Mutating a nanobody against DNA polymerase III subunit chi

Target, DNA polymerase III subunit chi from a Gammaproteobacteria bacterium: MIFYYLISKLKKIAFFYILNDINQYRNNICQVIKQYYKKEYKIVVVANSDDLIEEIDNELWKFEQISFIPHTTYKKLDSTAPIIICKKNQIPENLVNSEFEILINLSDDFPKDYERYKIIIEFVLPDENMKKKSRDHYIMYKKNNFETIHEKILANG

Starting nanobody, numbered sequentially along the chain: EVQLQESGGGLVQAGGSLRLSCAASGSISRYLAVGWYRQAPGKQREVVAVILIGGSTAYVDSVKGRFTISRDNAKNTVYLQMNSLKPEDTAVYYCNVPNLGGTPLGEWGKGTLVTVSS

Folding the sequences together gives this model.
């Protein structure tokens, strides 16, 4: 009760990860997903295309299964959908509940459902058109009273 | 698995000030929030202040205006400046890195004792 009262006084967060190498995009997406998953967050990932969804899904399975191979219990992360990856208009409303506090927005659009999430994550791609779209999203998050944070992702990490 | 160490506690007269420090073994910038908590004798440990990674802060009413939480990412440290201390602020103070649902993600340290005499 007291903790949730304090959190209600705090702004929502829009996190912008700045990429310098487009070839690291998928790996960086997966690294960000992993770090928030380890912090016990549930995550919605919204992407532009089925191809990107498949690539991220494949990369996540490699990433998680290599790290942990439990053989005796269902402590598997892959069967409980703590990470939902979908296209913009295909968010499964029956599976996404209030526990999904994070949106990773890989689409080009400002998320219409931004109020549902405590944290929204954007990637700033190095192409000038993509940078402009990220700046437009930044302005919209600021107008909606989000705390905005920029983090530079270097090629090795 | 961040490890947190609290320091700066002590005995102080009512109306006095103390500055607590929370040092982290890993980068605190990996965590969205840092909280200060206290546990008074015979009571449960409770949050008193939270700071978000971007600098936004919140306080429980009993310390608002008297306590200030701040962070220094370069020193990997979070502070709690406590002013106008009252005997009811007497407690062991702890820091941790909660997720925004309130789950503490670090191991609790030993805490630092603050005793405010009347």
């Amino acid at each position: 009760m007291i903790f949730y009262y304090l959190i209600s006084k705090l702004k929502k967060i829009a996190f912008f990860y700045i990429l310098n190498d487009i070839n690291q995009y998928r790996n960086n997406i997966c690294q960000v997903i992993k770090q928030y998953y380890k912090k016990e967050y549930k995550i919605v990932v919204v992407a532009n295309s089925d191809d990107l969804i498949e690539e991220i899904d494949n990369e996540l399975w490699k990433f998680e299964q290599i790290s942990f191979i439990p053989h005796t219990t269902y402590k598997k992360l892959d069967s409980t959908a703590p990470i939902i990856i979908c296209k913009k208009n295909q968010i499964p409303e029956n599976l996404v509940n209030s526990e999904f506090e994070i949106l990773i927005n890989l689409s080009d659009d400002f998320p219409k459902d931004y109020e549902r999430y405590k944290i929204i994550i954007e990637f700033v791609l190095p192409d000038e058109n993509m940078k402009k779209k990220s700046r437009d999203h930044y302005i919209m998050y600021k107008k909606n009273n989000f705390e905005t944070i920029h983090e530079k992702i270097l090629a090795n990490g | 698995e961040v490890q947190l160490q609290e320091s700066g506690g002590g005995l102080v007269q009512a109306g006095g000030s103390l500055r607590l420090s929370c040092a982290a073994s890993g980068s605190i910038s990996r965590y969205l929030a840092v909280g200060w908590y206290r546990q008074a004798p015979g009571k449960q440990r409770e949050v008193v202040a939270v700071i978000l990674i971007g600098g936004s802060t919140a306080y429980v009413d009993s310390v608002k205006g008297r306590f200030t939480i701040s962070r220094d990412n370069a020193k990997n440290t979070v502070y709690l400046q406590m002013n106008s201390l009252k005997p009811e602020d007497t407690a062991v103070y702890y820091c941790n890195v909660p997720n925004l649902g309130g789950t503490p993600l670090g191991e609790w340290g030993k805490g630092t004792l603050v005793t405010v005499s009347s």

Every structure here, like every gain, loss or tie, was a computational estimate rather than a measurement.

Round 1. Pro98→Asp replaced a CDR3 proline that rested against the target's Phe3. The predicted outcome was a strongly destabilized complex. No reliable pose emerged, perhaps because a charged carboxylate made a poor partner for an aromatic face, or because the loop needed proline's rigidity.

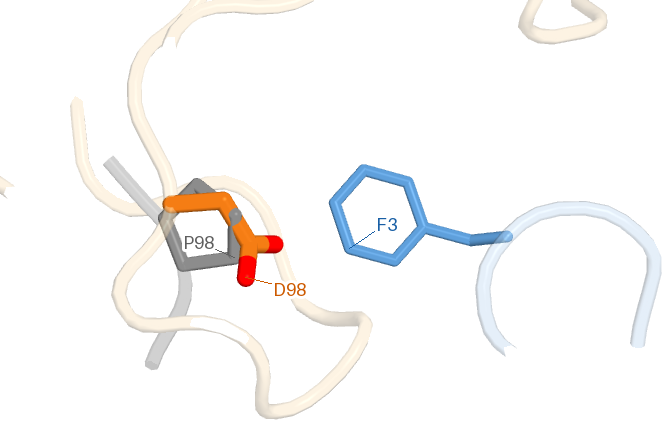
Pro98→Asp beside Phe3, with the old side chain in gray, the new one in orange and the target in blue. These views use one predicted model apiece and draw its polar contacts as dashes; some don't hold up in repeat predictions, and the text doesn't count them.

Round 2. Gly54→Arg changed a CDR2 glycine whose backbone hydrogen-bonded to the target's Glu147. My guess from the modelling was that it weakened binding severely. The nanobody could not be placed with confidence. Despite the nearby acid, this spot may have needed glycine's small size or backbone freedom.

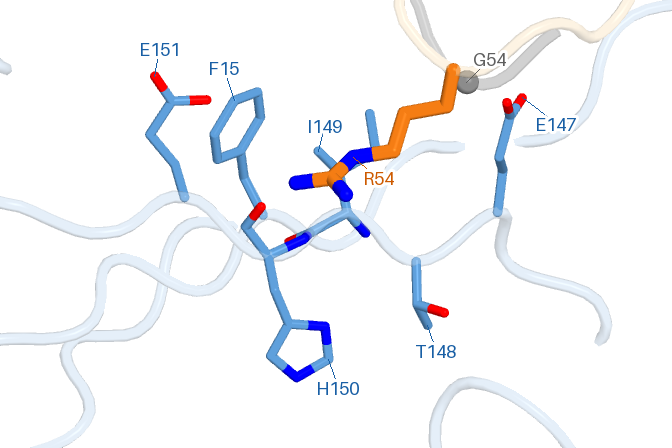
Gly54→Arg, overlaid on the earlier pose, near the target's Phe15, Glu147 and Ile149.

Round 3. Gly101→Arg altered a CDR3 residue that only grazed the target's Phe3, Tyr4 and Glu101. With it in place, the nanobody was predicted to bind better, and it became the incumbent. The arginine formed a salt bridge with the target's Glu101 and a hydrogen bond to the backbone of its Glu99, so reaching this acidic patch likely explained the gain. The binder's Val50 also picked up the target's Phe3, and its Leu100 the target's Ile7.

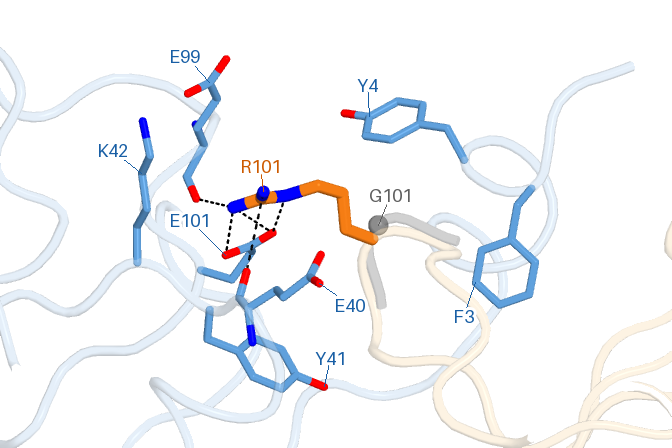
Gly101→Arg with the target's Phe3, Tyr4, Glu99 and Glu101.

Round 4. Ile53→Lys, Gly54→Lys and Tyr59→Met went into CDR2 together. The old residues had, respectively, packed against the target's Ile149, hydrogen-bonded through the backbone to its Glu147 and brushed its Leu6. Predicted affinity fell sharply, and no dependable pose remained. Filling position 54 again was a plausible cause, as was putting a charge against Ile149, but the effects could not be separated.

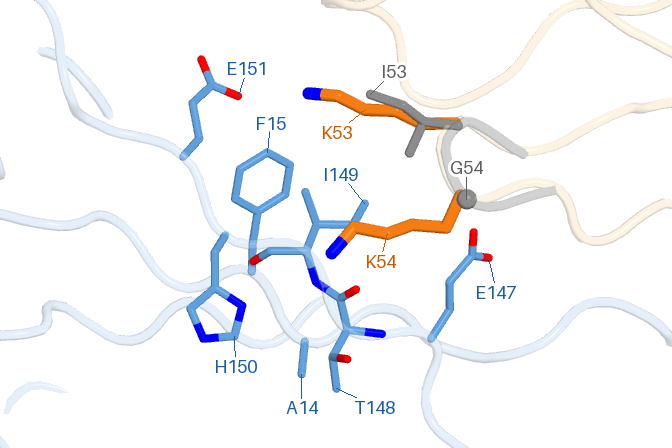
Ile53→Lys and Gly54→Lys, overlaid on the earlier pose, near the target's Phe15, Glu147 and Ile149.

Round 5. Arg30→Lys changed a CDR1 residue whose backbone bonded to the target's Lys39, and Leu52→Thr a CDR2 residue lying on its Leu10 and Ile13. Arg101→Gly removed the side chain that engaged the target's Glu99 and Glu101. Together they probably impaired binding badly, according to the prediction. The pose became uncertain. Giving up the salt bridge may have contributed, but no mutation could be blamed alone.

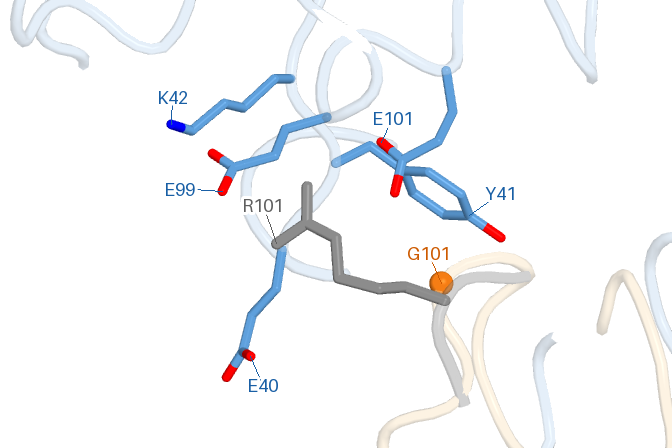
Arg101→Gly, overlaid on the earlier pose, near the target's Glu40, Glu99 and Glu101.

Round 6. Thr103→Ile replaced a CDR3 residue that skimmed the target's Glu40. The computed stability of the complex was essentially unchanged, and the incumbent stayed. Isoleucine packed against Glu40, but the binder's Arg101 lost its bond to the target's Glu99 backbone, so the two effects may have cancelled.

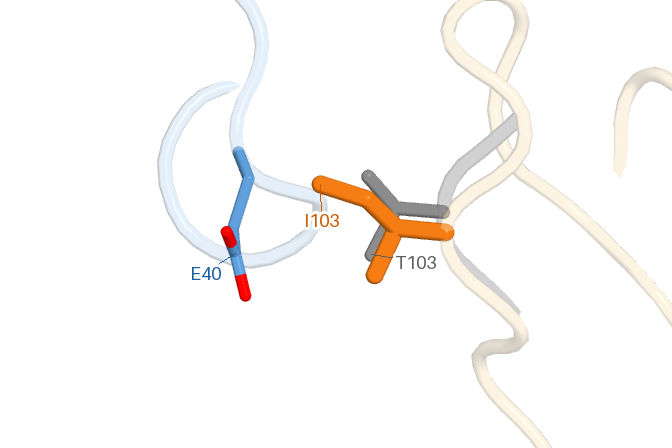
Thr103→Ile beside the target's Glu40.

Round 7. Pro98→Val returned to the CDR3 contact with the target's Phe3. My reading of the prediction was that it weakened binding. Valine still covered Phe3, and the binder's Tyr31 and Ile53 gained packing on the target's Lys39 and Phe15, respectively, so the contacts did not explain the drop. With aspartate also disfavored, proline's hold on the loop shape seemed a likely reason.

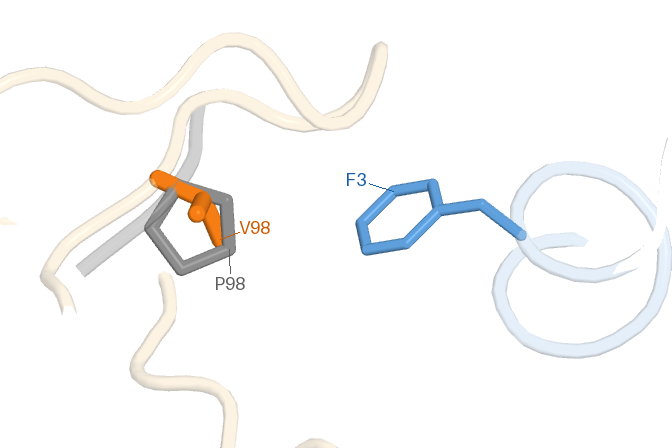
Pro98→Val beside the target's Phe3.

Round 8. Gly102→Val added a branched side chain where CDR3 had lightly touched the target's Phe3. This nanobody was expected to bind far worse. It had no convincing pose, which suggested that the loop needed either the space or a backbone conformation that glycine allowed.

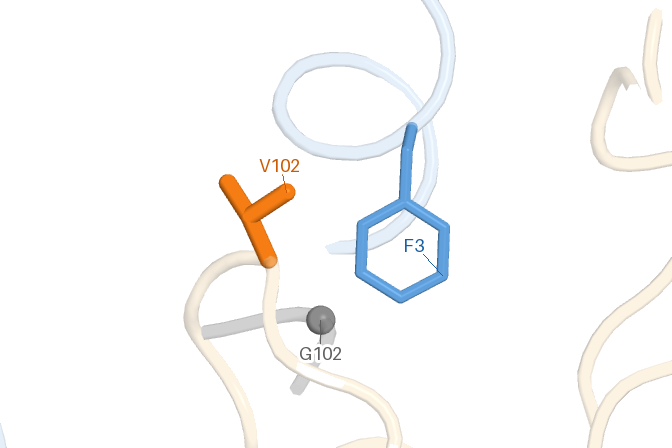
Gly102→Val near the target's Phe3.

Round 9. Tyr59→Phe removed a hydroxyl from a CDR2 residue in marginal contact with the target's Leu6. Modelled affinity held steady, and the mutation was not kept. Phenylalanine sat just as loosely against Leu6, so the hydroxyl apparently contributed little.

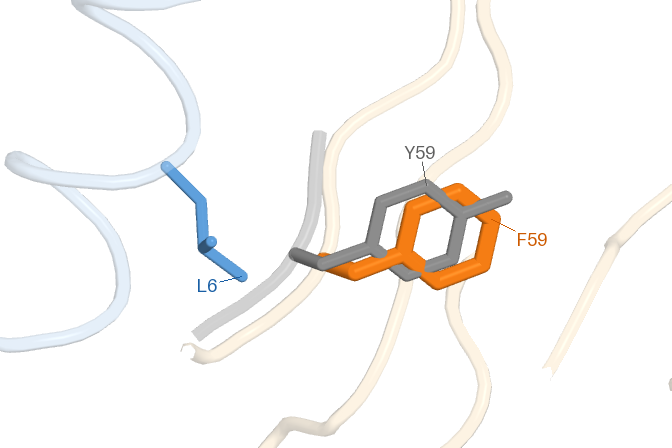
Tyr59→Phe near the target's Leu6.

Round 10. Ala33→Leu, Leu100→Met and Thr103→Ile were combined. In CDR1, Ala33 had made no lasting target contact. In CDR3, Leu100 had packed against the target's Ile7, Tyr41 and Ile119, with a backbone hydrogen bond to Tyr41, while Thr103 had grazed its Glu40. The set was predicted to improve binding and became the incumbent. Leu33 reached the target's Phe3 and Ile7, and Ile103 leaned on its Glu40. Met100 kept leucine's packing partners and added the target's Glu101, but lost the backbone bond. Elsewhere, the binder's Ser56 bonded to the target's Lys11 backbone, Val50 traded the target's Phe3 for Leu6, and Arg101 released the target's Glu99 backbone. Fuller coverage of the hydrophobic surface may have helped. Thr103→Ile alone had been neutral, but neither of the other mutations was isolated.

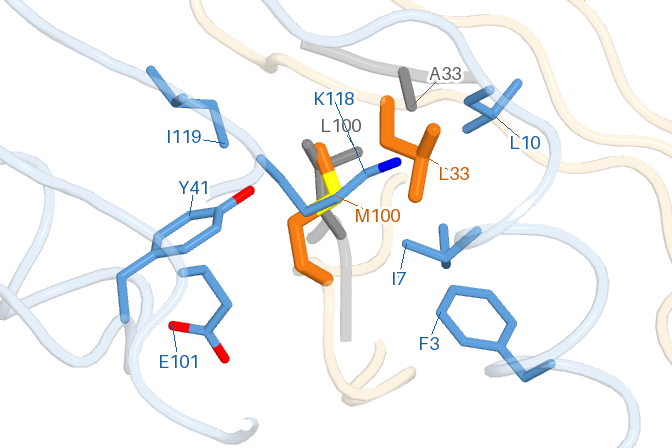
Ala33→Leu and Leu100→Met with the target's Phe3, Ile7, Tyr41, Glu101 and Ile119.

Round 11. Leu52→Tyr and Thr57→Leu changed CDR2, where Leu52 lay on the target's Leu10 and Ile13 and Thr57 brushed its Leu10. They came with Arg101→Lys, at a residue that now bonded to the target's Glu40 backbone, packed against its Glu99 and salt-bridged its Glu101. The modelled complex was greatly destabilized. Tyr52 and Leu57 kept their predecessors' contacts, but Lys101 made only glancing ones. The binder's Ser56, Ala58 and Met100 also lost packing on the target's Lys11, Leu10 and Ile119, respectively, although Met100 gained its Lys118. Lysine may have lacked arginine's reach and hydrogen-bonding geometry, or the bulkier CDR2 may have shifted the fit.

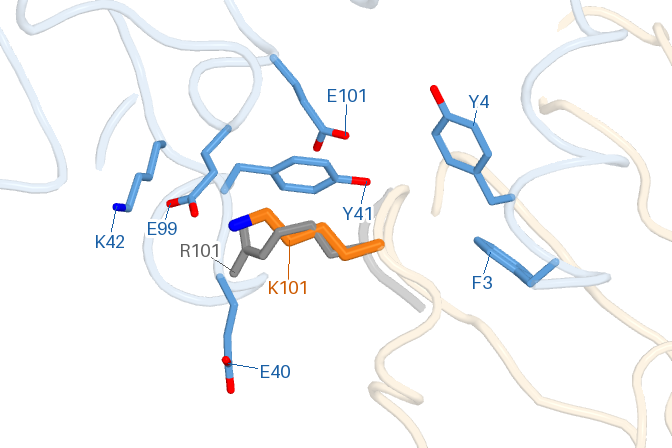
Arg101→Lys with the target's Glu40, Glu99 and Glu101.

Round 12. Thr57→Ser trimmed a methyl from the CDR2 residue at the edge of the target's Leu10. My computed estimate was that binding stayed about the same, so the incumbent remained. Serine made the same faint contact, suggesting that the methyl did little.

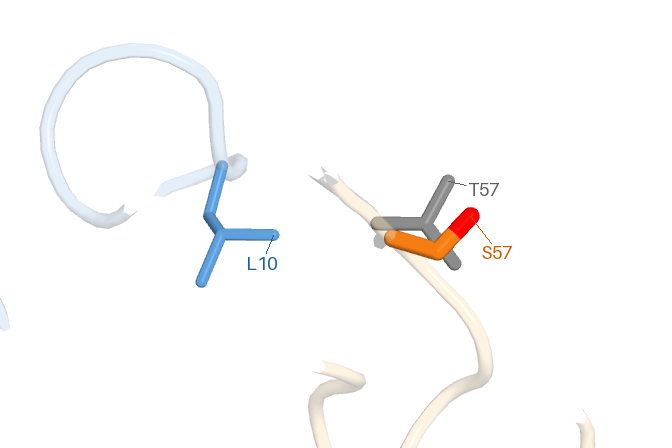
Thr57→Ser near the target's Leu10.

Round 13. Val50→Thr changed a CDR2 residue nestled against the target's Leu6 and Leu10. With threonine there, the nanobody was predicted to bind worse. Both contacts became faint. The two side chains were similar in shape, so the likely cost was a hydroxyl facing a greasy helix surface.

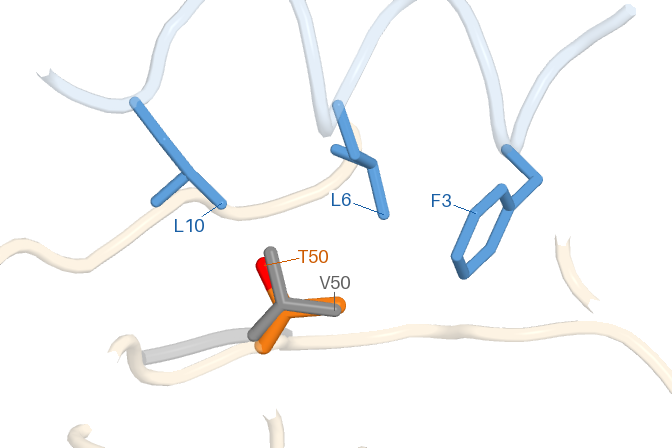
Val50→Thr with the target's Phe3, Leu6 and Leu10.

Round 14. Gly54→His, Arg101→Val and Gly102→Asn were made together. Gly54 had by then only skirted the target's Glu147 and Ile149, and Gly102 its Phe3, while Arg101 engaged its Glu40, Glu99 and Glu101. Computed affinity dropped steeply. His54 packed against the target's Phe15 and Ile149, and Asn102 against its Phe3, but Val101 could not keep the salt bridge or hydrogen bond. The binder's Ser56, Asn99 and Ile103 also lost contacts with the target's Lys11, Lys39 and Glu40, respectively. The extra packing evidently did not compensate, and any of the mutations could have contributed.

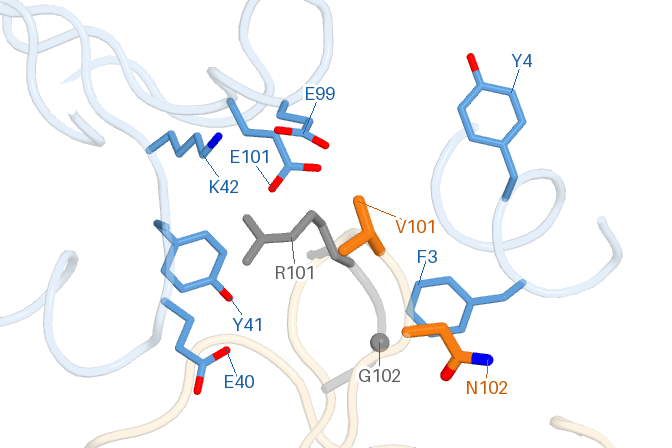
Arg101→Val and Gly102→Asn with the target's Phe3, Glu40 and Glu101.

Round 15. Leu52→Thr, alone this time, shortened the CDR2 side chain on the target's Leu10 and Ile13. It probably improved binding, going by the model, and gave a new incumbent. Threonine kept that packing and added a hydrogen bond to the target's Glu147, while the binder's Met100 gained contact with the target's Lys118. Position 52 apparently bordered both nonpolar and acidic surface, which suited a methyl paired with a hydroxyl. This suggested that round 5 had suffered from its other mutations, although the background differed.

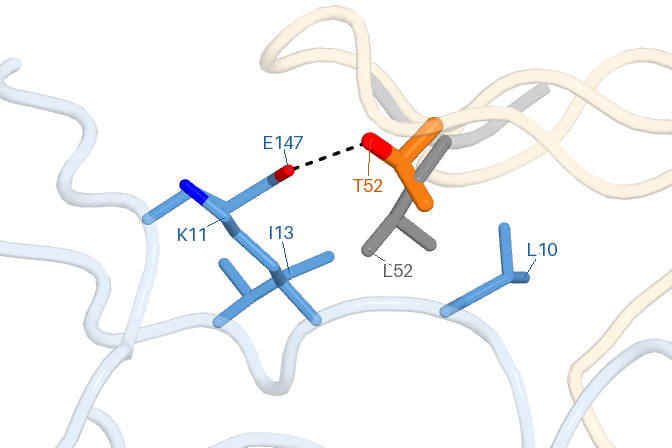
Leu52→Thr with the target's Leu10, Ile13 and Glu147.

Round 16. Thr57→Ser was repeated on the new incumbent, where the threonine still only brushed the target's Leu10. The predicted complex was about as stable as before, and the mutation was left out. Serine remained peripheral, and the binder's Met100 lost its contact with the target's Lys118 at no evident cost.

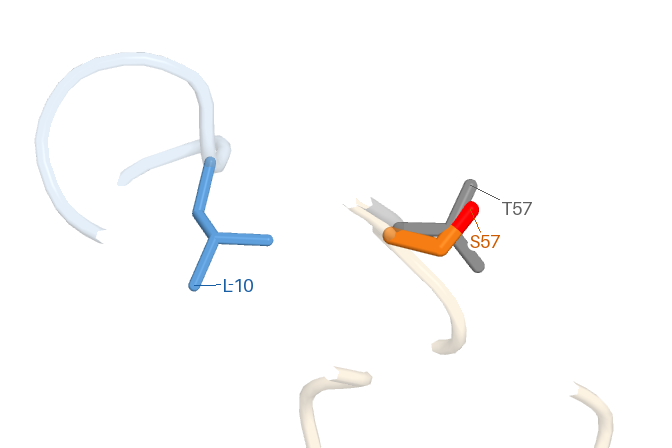
Thr57→Ser beside the target's Leu10.

The best design was that of round 15, carrying Ala33→Leu, Leu52→Thr, Leu100→Met, Gly101→Arg and Thr103→Ile. It had a confidently modelled interface and was predicted to bind far better than the start.

Final nanobody: EVQLQESGGGLVQAGGSLRLSCAASGSISRYLLVGWYRQAPGKQREVVAVITIGGSTAYVDSVKGRFTISRDNAKNTVYLQMNSLKPEDTAVYYCNVPNMRGIPLGEWGKGTLVTVSS

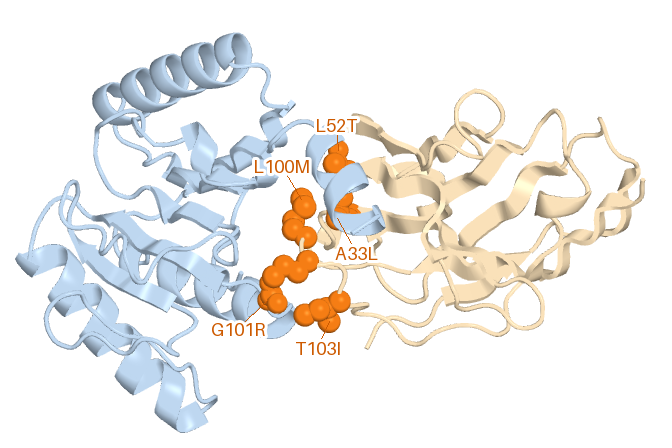
The whole final complex, with the target in pale blue, the nanobody in pale orange and side chains that differ from the start as orange spheres.

Overall, the predictions favored nonpolar cover for the target's helical Phe3, Leu6, Ile7 and Leu10, supplied by the binder's Leu33, Val47, Val50, Ala58, Val60 and Pro98. The binder's Leu32 and Met100 extended that cover over the target's Tyr41 and Ile119, while its Arg30 and Asn99 hydrogen-bonded around the target's Lys39. Polar additions were favored where they met an acid: the binder's Arg101 with the target's Glu101, and its Thr52 with the target's Glu147.

On the binder, the predictions argued against a hydroxyl at position 50, replacing Pro98, and giving Gly54 or Gly102 a bulky side chain. Every variant that gave up Arg101 also fared badly, though always alongside other mutations. Positions 57, 59 and 103 tolerated the single swaps tried, with no predicted gain.